# Mutating a minibinder against archaemetzincin

The binder covered a surface of archaemetzincin from Methanomicrobiales made up of a short strand, the loop leading into it and a neighbouring histidine-bearing helix. Archaemetzincins belong to the zinc metalloproteases.

Target sequence: MSIILIPIGKVNPADITMLEEPLEAVFSRAVVTGKRIALPAAARNAARNQYDAEVMLEFLSLSGETAGYDRVLGVTDVDLYLPGMNFVFGLAGRRNAVISLHRLRQSFYGLPEDTEVFRRRAVVEAVHELGHTFGLSHCEDPRCVMHFSNTIAETDRKGPAFWTVCHPRVKTGEAGRR

Starting binder, 69 residues: QYVVDVIRRADVRVDVSLDELPDGYVRVSVDLTRNGLTAHQIEVVRVRGEYVNVIIGPDVQIIVRRARR

Backbone model:
């Protein structure tokens, strides 16, 4: 049982391959990088200078490259949105998910680039979206990336490098079952 | 010290996680689920007074406010 990473559009290969080892560790599955697919023109919203994440996910789901893999994560470097949201870092469906690296770089915010911060953010976002494909919605550990609360958990001053993740005990995992 | 209130359309589910940062900043992580799809966004806001409105989009607003005693 394995996870495939699919680059969507122009993405630095190093920014994809850096996800393999951390995701293998978190999900206890082999992670491979597949063949890049083109950005779907139908997802482009020129007025927003963004791509519709749902259209992106549908395009990914129709790719033949994904056959035979337990989960699929599309990785793109363009900015994503959904109707009703100003932007999204990612979108998770039943078996497939997509993430955008666009807003995870310090340079997006006009700050000096920080490779370690970027890597941590990308891993966290990938884990978050893939977690949803395994049916994870909540984690009781307040430091876990899957933790959700209407209240602030106790402050953790370790910042965005907090990688405590509730490891899914999903044996086969099924999207949409919940 | 902070709590959230969510104002949303009935057909969406919103889950929020807060993380307190230095200098009065709060990182607000939001999952929005509709039609079996879950989208994720993070906003960083500063709560200068009693509350701040975090506008995720036209159909979802999040209010981050200080907890009452």
């Amino acid at each position: 049982m394995s996870i495939i990473l699919i680059p969507i559009g122009k993405v630095n290969p190093a920014d994809i391959t850096m996800l393999e080892e951390p995701l293998e560790a978190v999900f206890s599955r082999a992670v491979v990088t597949g063949k890049r697919i083109a950005l779907p023109a139908a997802a482009r919203n020129a007025a927003r200078n963004q791509y519709d994440a749902e259209v992106m996910l549908e395009f990914l789901s129709l790719s033949g490259e994904t056959a035979g893999y337990d989960r699929v994560l599309g990785v793109t470097d363009v900015d994503l949105y959904l109707p009703g949201m100003n932007f999204v870092f990612g979108l998770a469906g039943r078996r497939n998910a997509v993430i955008s690296l666009h807003r995870l770089r310090q340079s997006f915010y006009g700050l000096p680039e920080d490779t370690e911060v970027f890597r941590r953010r990308a891993v966290v976002e990938a884990v978050h979206e893939l977690g949803h494909t395994f049916g994870l919605s909540h984690c009781e550990d307040p430091r876990c990336v899957m933790h959700f609360s209407n209240t602030i958990a106790e402050t953790d001053r370790k910042g965005p490098a907090f990688w405590t993740v509730c490891h899914p005990r999903v044996k086969t995992g099924e999207a949409g079952r919940r | 010290q902070y709590v959230v209130d969510v104002i949303r359309r009935a057909d969406v589910r919103v889950d929020v996680s807060l993380d307190e940062l230095p200098d009065g900043y709060v990182r607000v992580s939001v999952d929005l689920t509709r039609n079996g799809l879950t989208a994720h966004q993070i906003e960083v806001v500063r709560v200068r007074g009693e509350y701040v409105n975090v506008i995720i989009g036209p159909d979802v607003q999040i209010i981050v406010r200080r907890a009452r005693r």

All structures and outcomes here were computed, with each effect judged by comparing predicted interfaces, and none was measured. Each variant carried one mutation and was compared with the baseline, the best design up to that point.

## Leucine 37 to valine

The predicted affinity of this variant came out far behind the baseline. Leu37, on the binder's fourth strand, had packed against the target's Glu54 and Leu91. With valine, the complex could not be modelled with confidence. The shorter side chain, branched close to the backbone, may have failed to reach those residues.

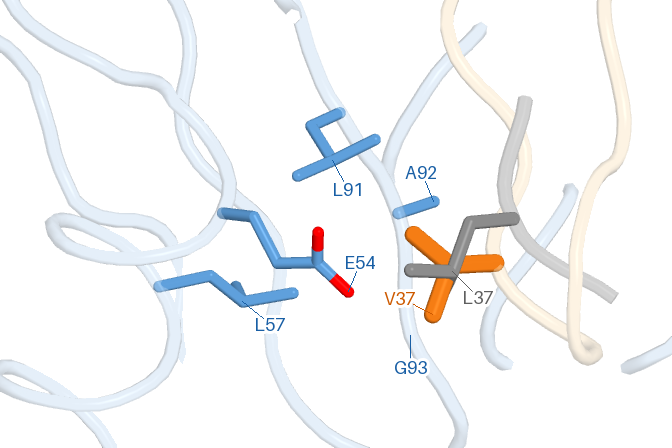
Leucine 37 to valine near Glu54 and Leu91, with the old side chain in gray, the new one in orange and target residues in blue. Dashes in these pictures mark polar contacts in a single prediction; only those that persist from model to model count as bonds in the text.

## Aspartate 31 to leucine

Against the target, this mutation made for a much worse predicted binder. From the third strand, Asp31 had hydrogen-bonded to the target's His128 and His132 and rested against Phe148. Leucine's side chain cannot form hydrogen bonds, which may explain why no reliable binding mode emerged.

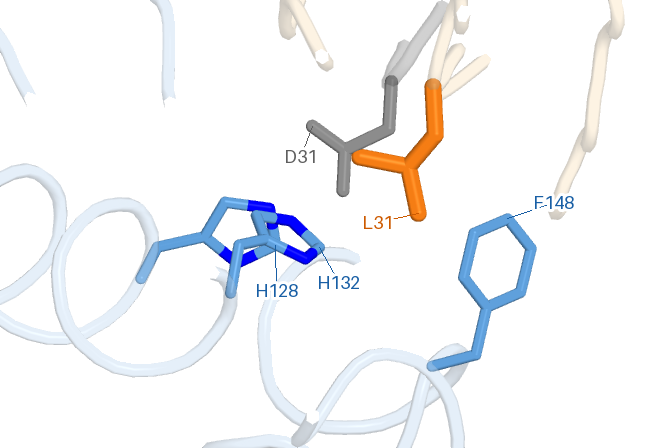
Aspartate 31 to leucine, with target His128, His132 and Phe148.

## Isoleucine 56 to leucine

Leucine at this fifth-strand position strengthened predicted binding. Like isoleucine, it packed on the target's Met85 and hydrogen-bonded to Asn86 through its backbone. However, the binder shifted, and its Val60 also came to lie against Met85. Moving the side-chain branch may have allowed a closer fit around this loop. The variant became the baseline.

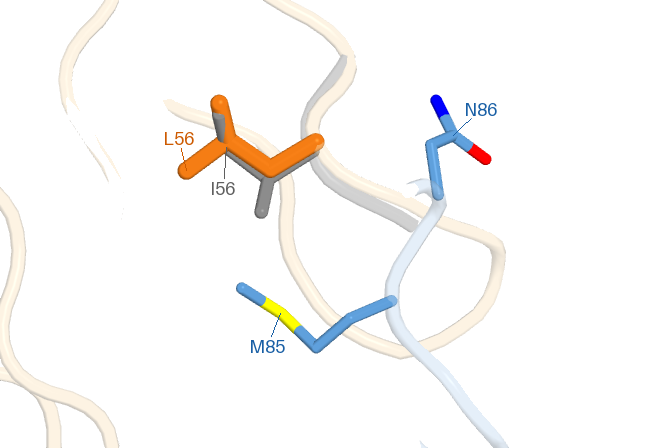
Isoleucine 56 to leucine, with target Met85 and Asn86.

## Aspartate 31 to serine

This variant was probably a worse binder, according to the prediction. The binder moved, and the hydrogen bonds from Asp31 to the target's His128 and His132 gave way to a faint contact with His132. Serine is polar, but it is shorter and uncharged, and apparently could not replace the carboxylate.

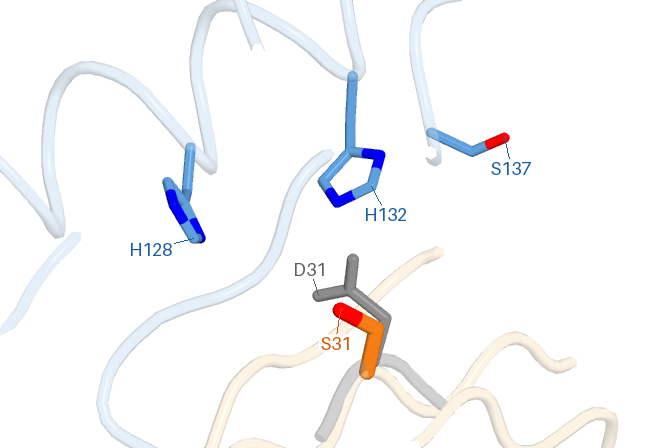
Aspartate 31 to serine, with target His128 and His132.

## Serine 17 to leucine

Placed in the baseline, this mutation seemed favorable to predicted binding. Ser17, on the second strand, had made no consistent contact, whereas leucine packed on the target's His138. The binder also repositioned, and its Gln41 lost contact with the target's Met85. The gain could have come from the new packing or from the overall movement. Leu17 was carried forward.

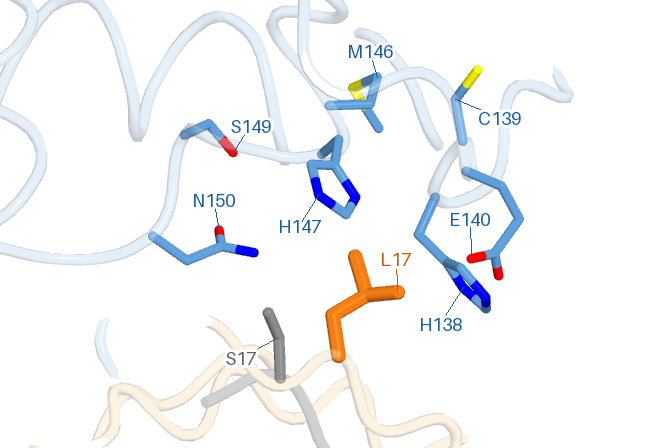
Serine 17 to leucine, with target His138, Cys139 and Glu140.

## Histidine 40 to lysine

Predicted binding for this variant showed a large loss relative to the baseline. His40, on the fourth strand, had hydrogen-bonded to the target's Glu125 and packed against both Glu125 and His128. Lysine kept the backbone bonds to Phe89 and Gly90 and the contact with His128, and formed a salt bridge to Glu125 as the binder shifted. The site may suit a compact, flat ring better than a flexible chain, even one of complementary charge.

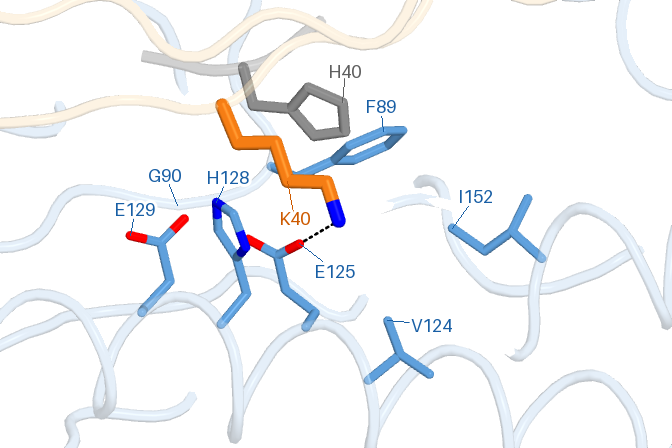
Histidine 40 to lysine, with target Phe89, Gly90, Glu125 and His128.

## Aspartate 31 to threonine

The threonine variant fell far behind the baseline in predicted affinity. Both hydrogen bonds to the target's His128 and His132 disappeared, the binder moved, and Thr31 only grazed His132. Together with leucine and serine, this suggested that the histidines favored a carboxylate over either a hydrocarbon or a hydroxyl group.

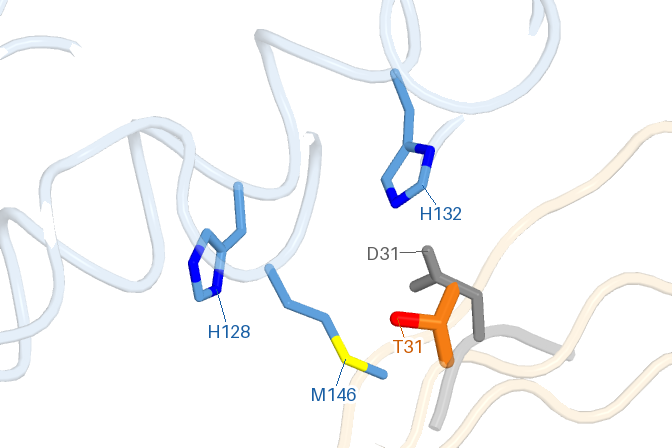
Aspartate 31 to threonine, with target His128 and His132.

## Threonine 38 to tryptophan

Tryptophan made for an essentially unchanged binder in the prediction. Thr38, on the fourth strand, had paired its backbone with the target's Ala92 and packed on His132. In a shifted pose, tryptophan retained both interactions and added packing on Ala92 and Gly93. There was evidently room for a large ring, but the extra contact brought no clear benefit, and threonine stayed.

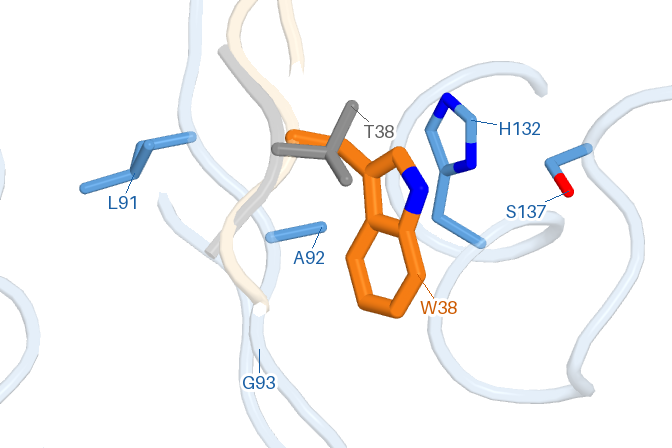
Threonine 38 to tryptophan, with target Ala92, Gly93 and His132.

## Threonine 38 to glycine

Glycine at the same position weakened predicted binding. The backbone bond to the target's Ala92 survived, but the packing on His132 was lost and the binder moved. Either that missing contact or glycine's tendency to loosen a strand could account for the result.

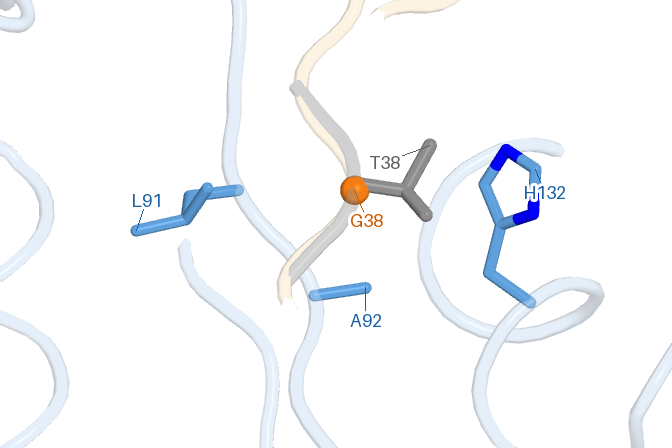
Threonine 38 to glycine, with target Ala92 and His132.

## Glutamine 41 to leucine

The modelling marked this variant as probably a better binder. Gln41, on the fourth strand, had packed on the target's Phe87 and hydrogen-bonded to its backbone. Leucine gave up the hydrogen bond but kept the packing, with a change in pose. A fully nonpolar side chain plausibly suited the aromatic neighbour better and cost less to remove from water. Leu41 joined Leu17 and Leu56 in the baseline.

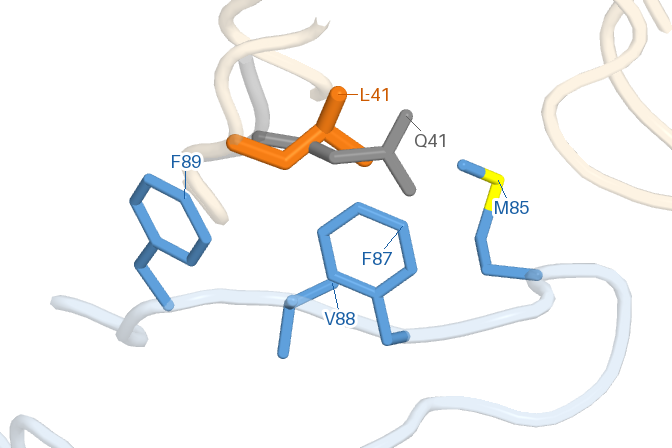
Glutamine 41 to leucine, with target Met85 and Phe87.

## Arginine 27 to alanine

This mutation seemed inconsequential for predicted binding. Arg27, on the third strand, had lain against the target's Glu154, while alanine touched Phe148 instead. The binder's Asp19 and Ser29 also reached Phe148, and its Asp15 hydrogen-bonded to His138. The new contacts may have offset the lost one, or none may have mattered much. The baseline was retained.

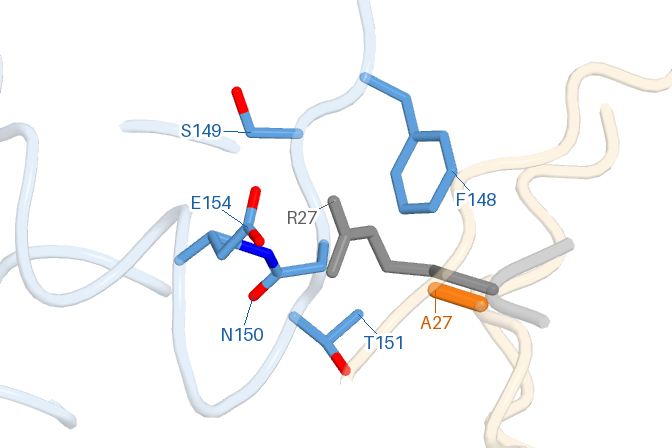
Arginine 27 to alanine, with target Phe148 and Glu154.

## Leucine 18 to histidine

Here predicted binding was roughly at parity with the baseline. Leu18, on the second strand, had no lasting contact, and histidine merely brushed the target's Phe148. The binder's Leu17 gained contacts with Cys139 and Phe148 and its Asp19 with Phe148, while its Glu43 left Phe87. Position 18 appeared peripheral, and the mutation was not kept.

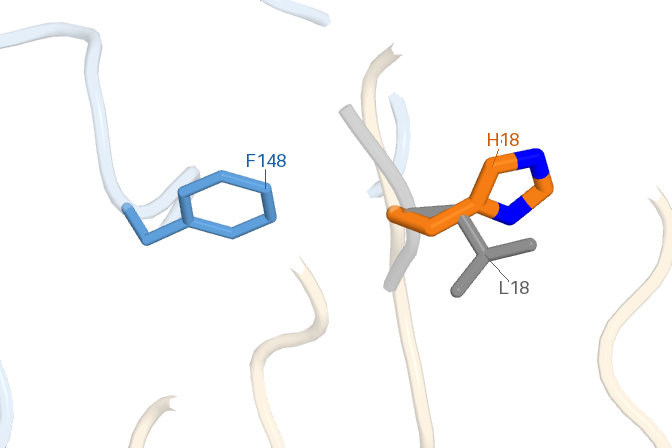
Leucine 18 to histidine beside target Phe148, with the old binder superimposed on the new pose.

## Leucine 17 to serine

The predicted affinity of this reversion came out about even with the baseline. Leu17 had been packing on the target's His138 and Glu140, whereas serine scarcely reached His138. Leucine's earlier advantage therefore did not reappear. It may have depended on the background, which now included Leu41, but the contacts did not settle this. Leu17 remained.

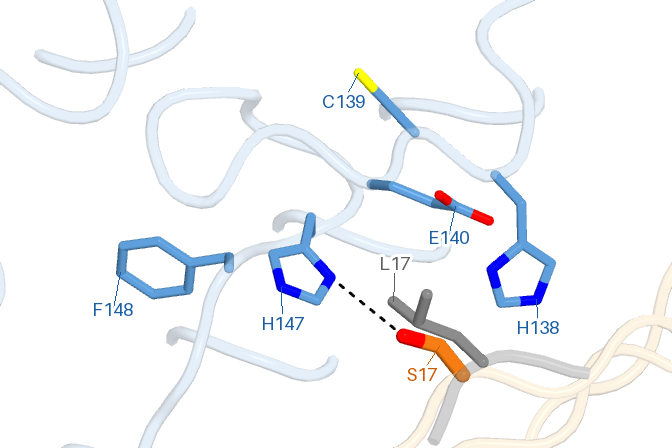
Leucine 17 to serine, with target His138 and Glu140.

## Threonine 38 to isoleucine

Isoleucine gave a binder predicted to be about as good as the baseline. It preserved the backbone bond to the target's Ala92 and the packing on His132. The pose changed, and the backbone of the binder's His40 gained a hydrogen bond to the target's Glu129. Threonine's hydroxyl thus looked dispensable, since each side chain that reached His132 did similarly well. Thr38 was left in place.

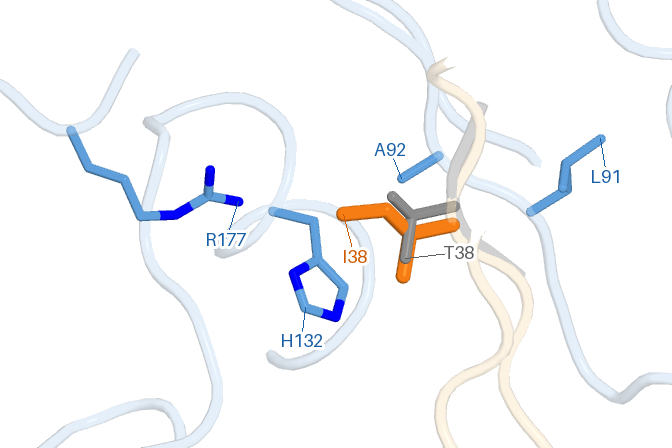
Threonine 38 to isoleucine, with target Ala92 and His132.

## Valine 16 to alanine

Shortening this second-strand side chain left predicted binding much as it was. Valine and alanine each made only marginal contact with the target's His138, so there was probably little to lose. Elsewhere, the binder's Leu17 picked up Cys139 and its Glu43 lost Phe87. The baseline did not change.

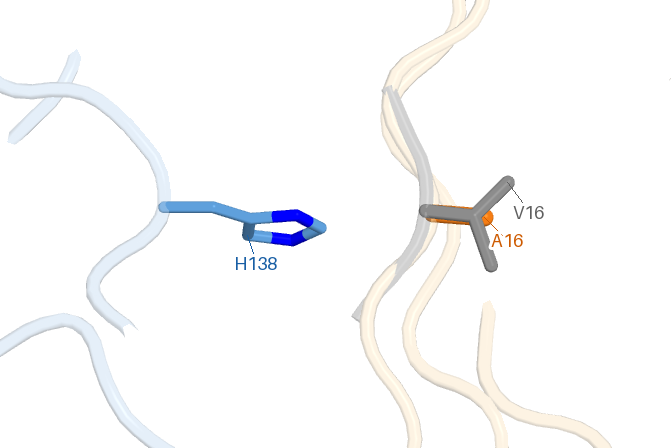
Valine 16 to alanine, with target His138.

## Valine 30 to proline

This variant was predicted to be a far worse binder. Val30 had only skimmed the target's His138, yet with proline no dependable pose was found. Proline lacks a backbone amide hydrogen and restricts the chain's geometry, so it probably distorted the third strand right beside Asp31.

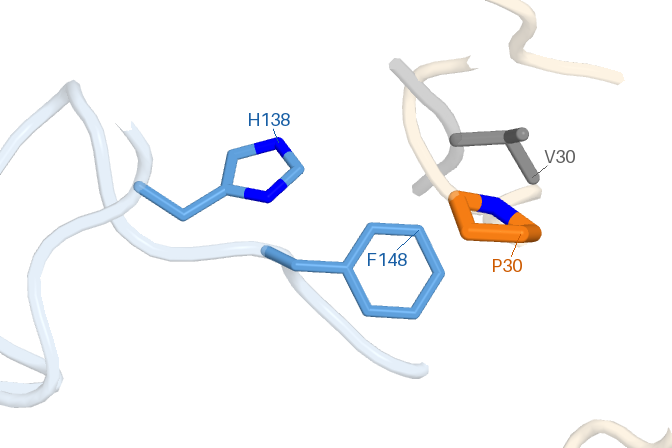
Valine 30 to proline, with target His138 and Phe148.

## Arginine 27 to methionine

Methionine appeared to make little difference to predicted binding. Like alanine, it exchanged arginine's contact with the target's Glu154 for one with Phe148, which the binder's Leu17, Asp19 and Ser29 also touched. Neither length nor positive charge seemed necessary here, and the baseline kept Arg27.

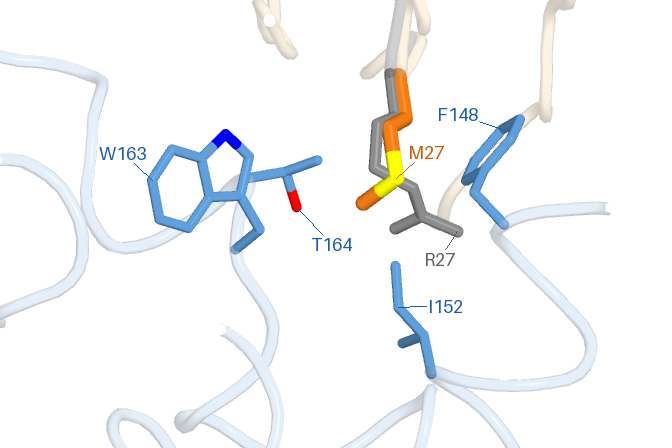
Arginine 27 to methionine near target Phe148, with the old binder superimposed on the new pose.

## The resulting design

The best design combined isoleucine 56 to leucine, serine 17 to leucine and glutamine 41 to leucine. Its interface was modelled with confidence, and its predicted binding was far better than that of the starting binder.

Final sequence: QYVVDVIRRADVRVDVLLDELPDGYVRVSVDLTRNGLTAHLIEVVRVRGEYVNVILGPDVQIIVRRARR

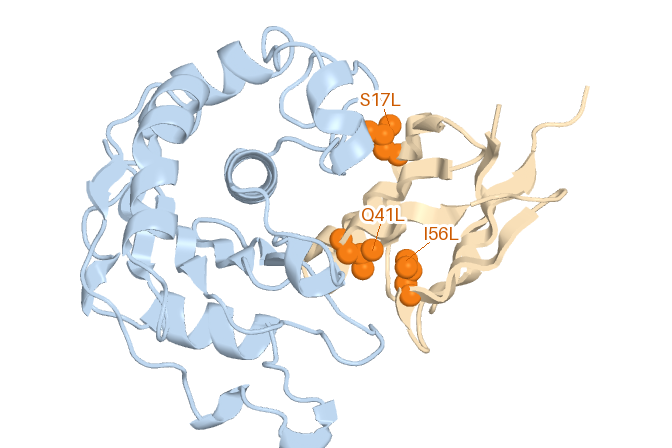
The whole final complex, with the target in pale blue, the binder in pale orange and the side chains that differ from the start as orange spheres.

## What the predictions favored

The interface rested on backbone pairing: binder positions 38 and 40 with the target's Phe89, Gly90 and Ala92, and position 56 with Asn86. Around this framework, the predictions favored aspartate at 31 for the target's histidines, histidine at 40 against Glu125 and His128, and leucine at 37 reaching Glu54 and Leu91.

Leucine was preferred at 41, against the target's Phe87, and at 56, by the Met85 loop. Its benefit at 17 was less certain. Position 38 appeared to need a side chain against His132, with threonine, isoleucine and tryptophan all serving. Positions 16, 18 and 27 tolerated the replacements tried.

The predictions argued against losing the carboxylate at 31, shortening Leu37, exchanging the His40 ring for lysine, and placing glycine at 38 or proline at 30. Extra contacts alone, particularly around the target's Phe148, did not reliably improve predicted binding.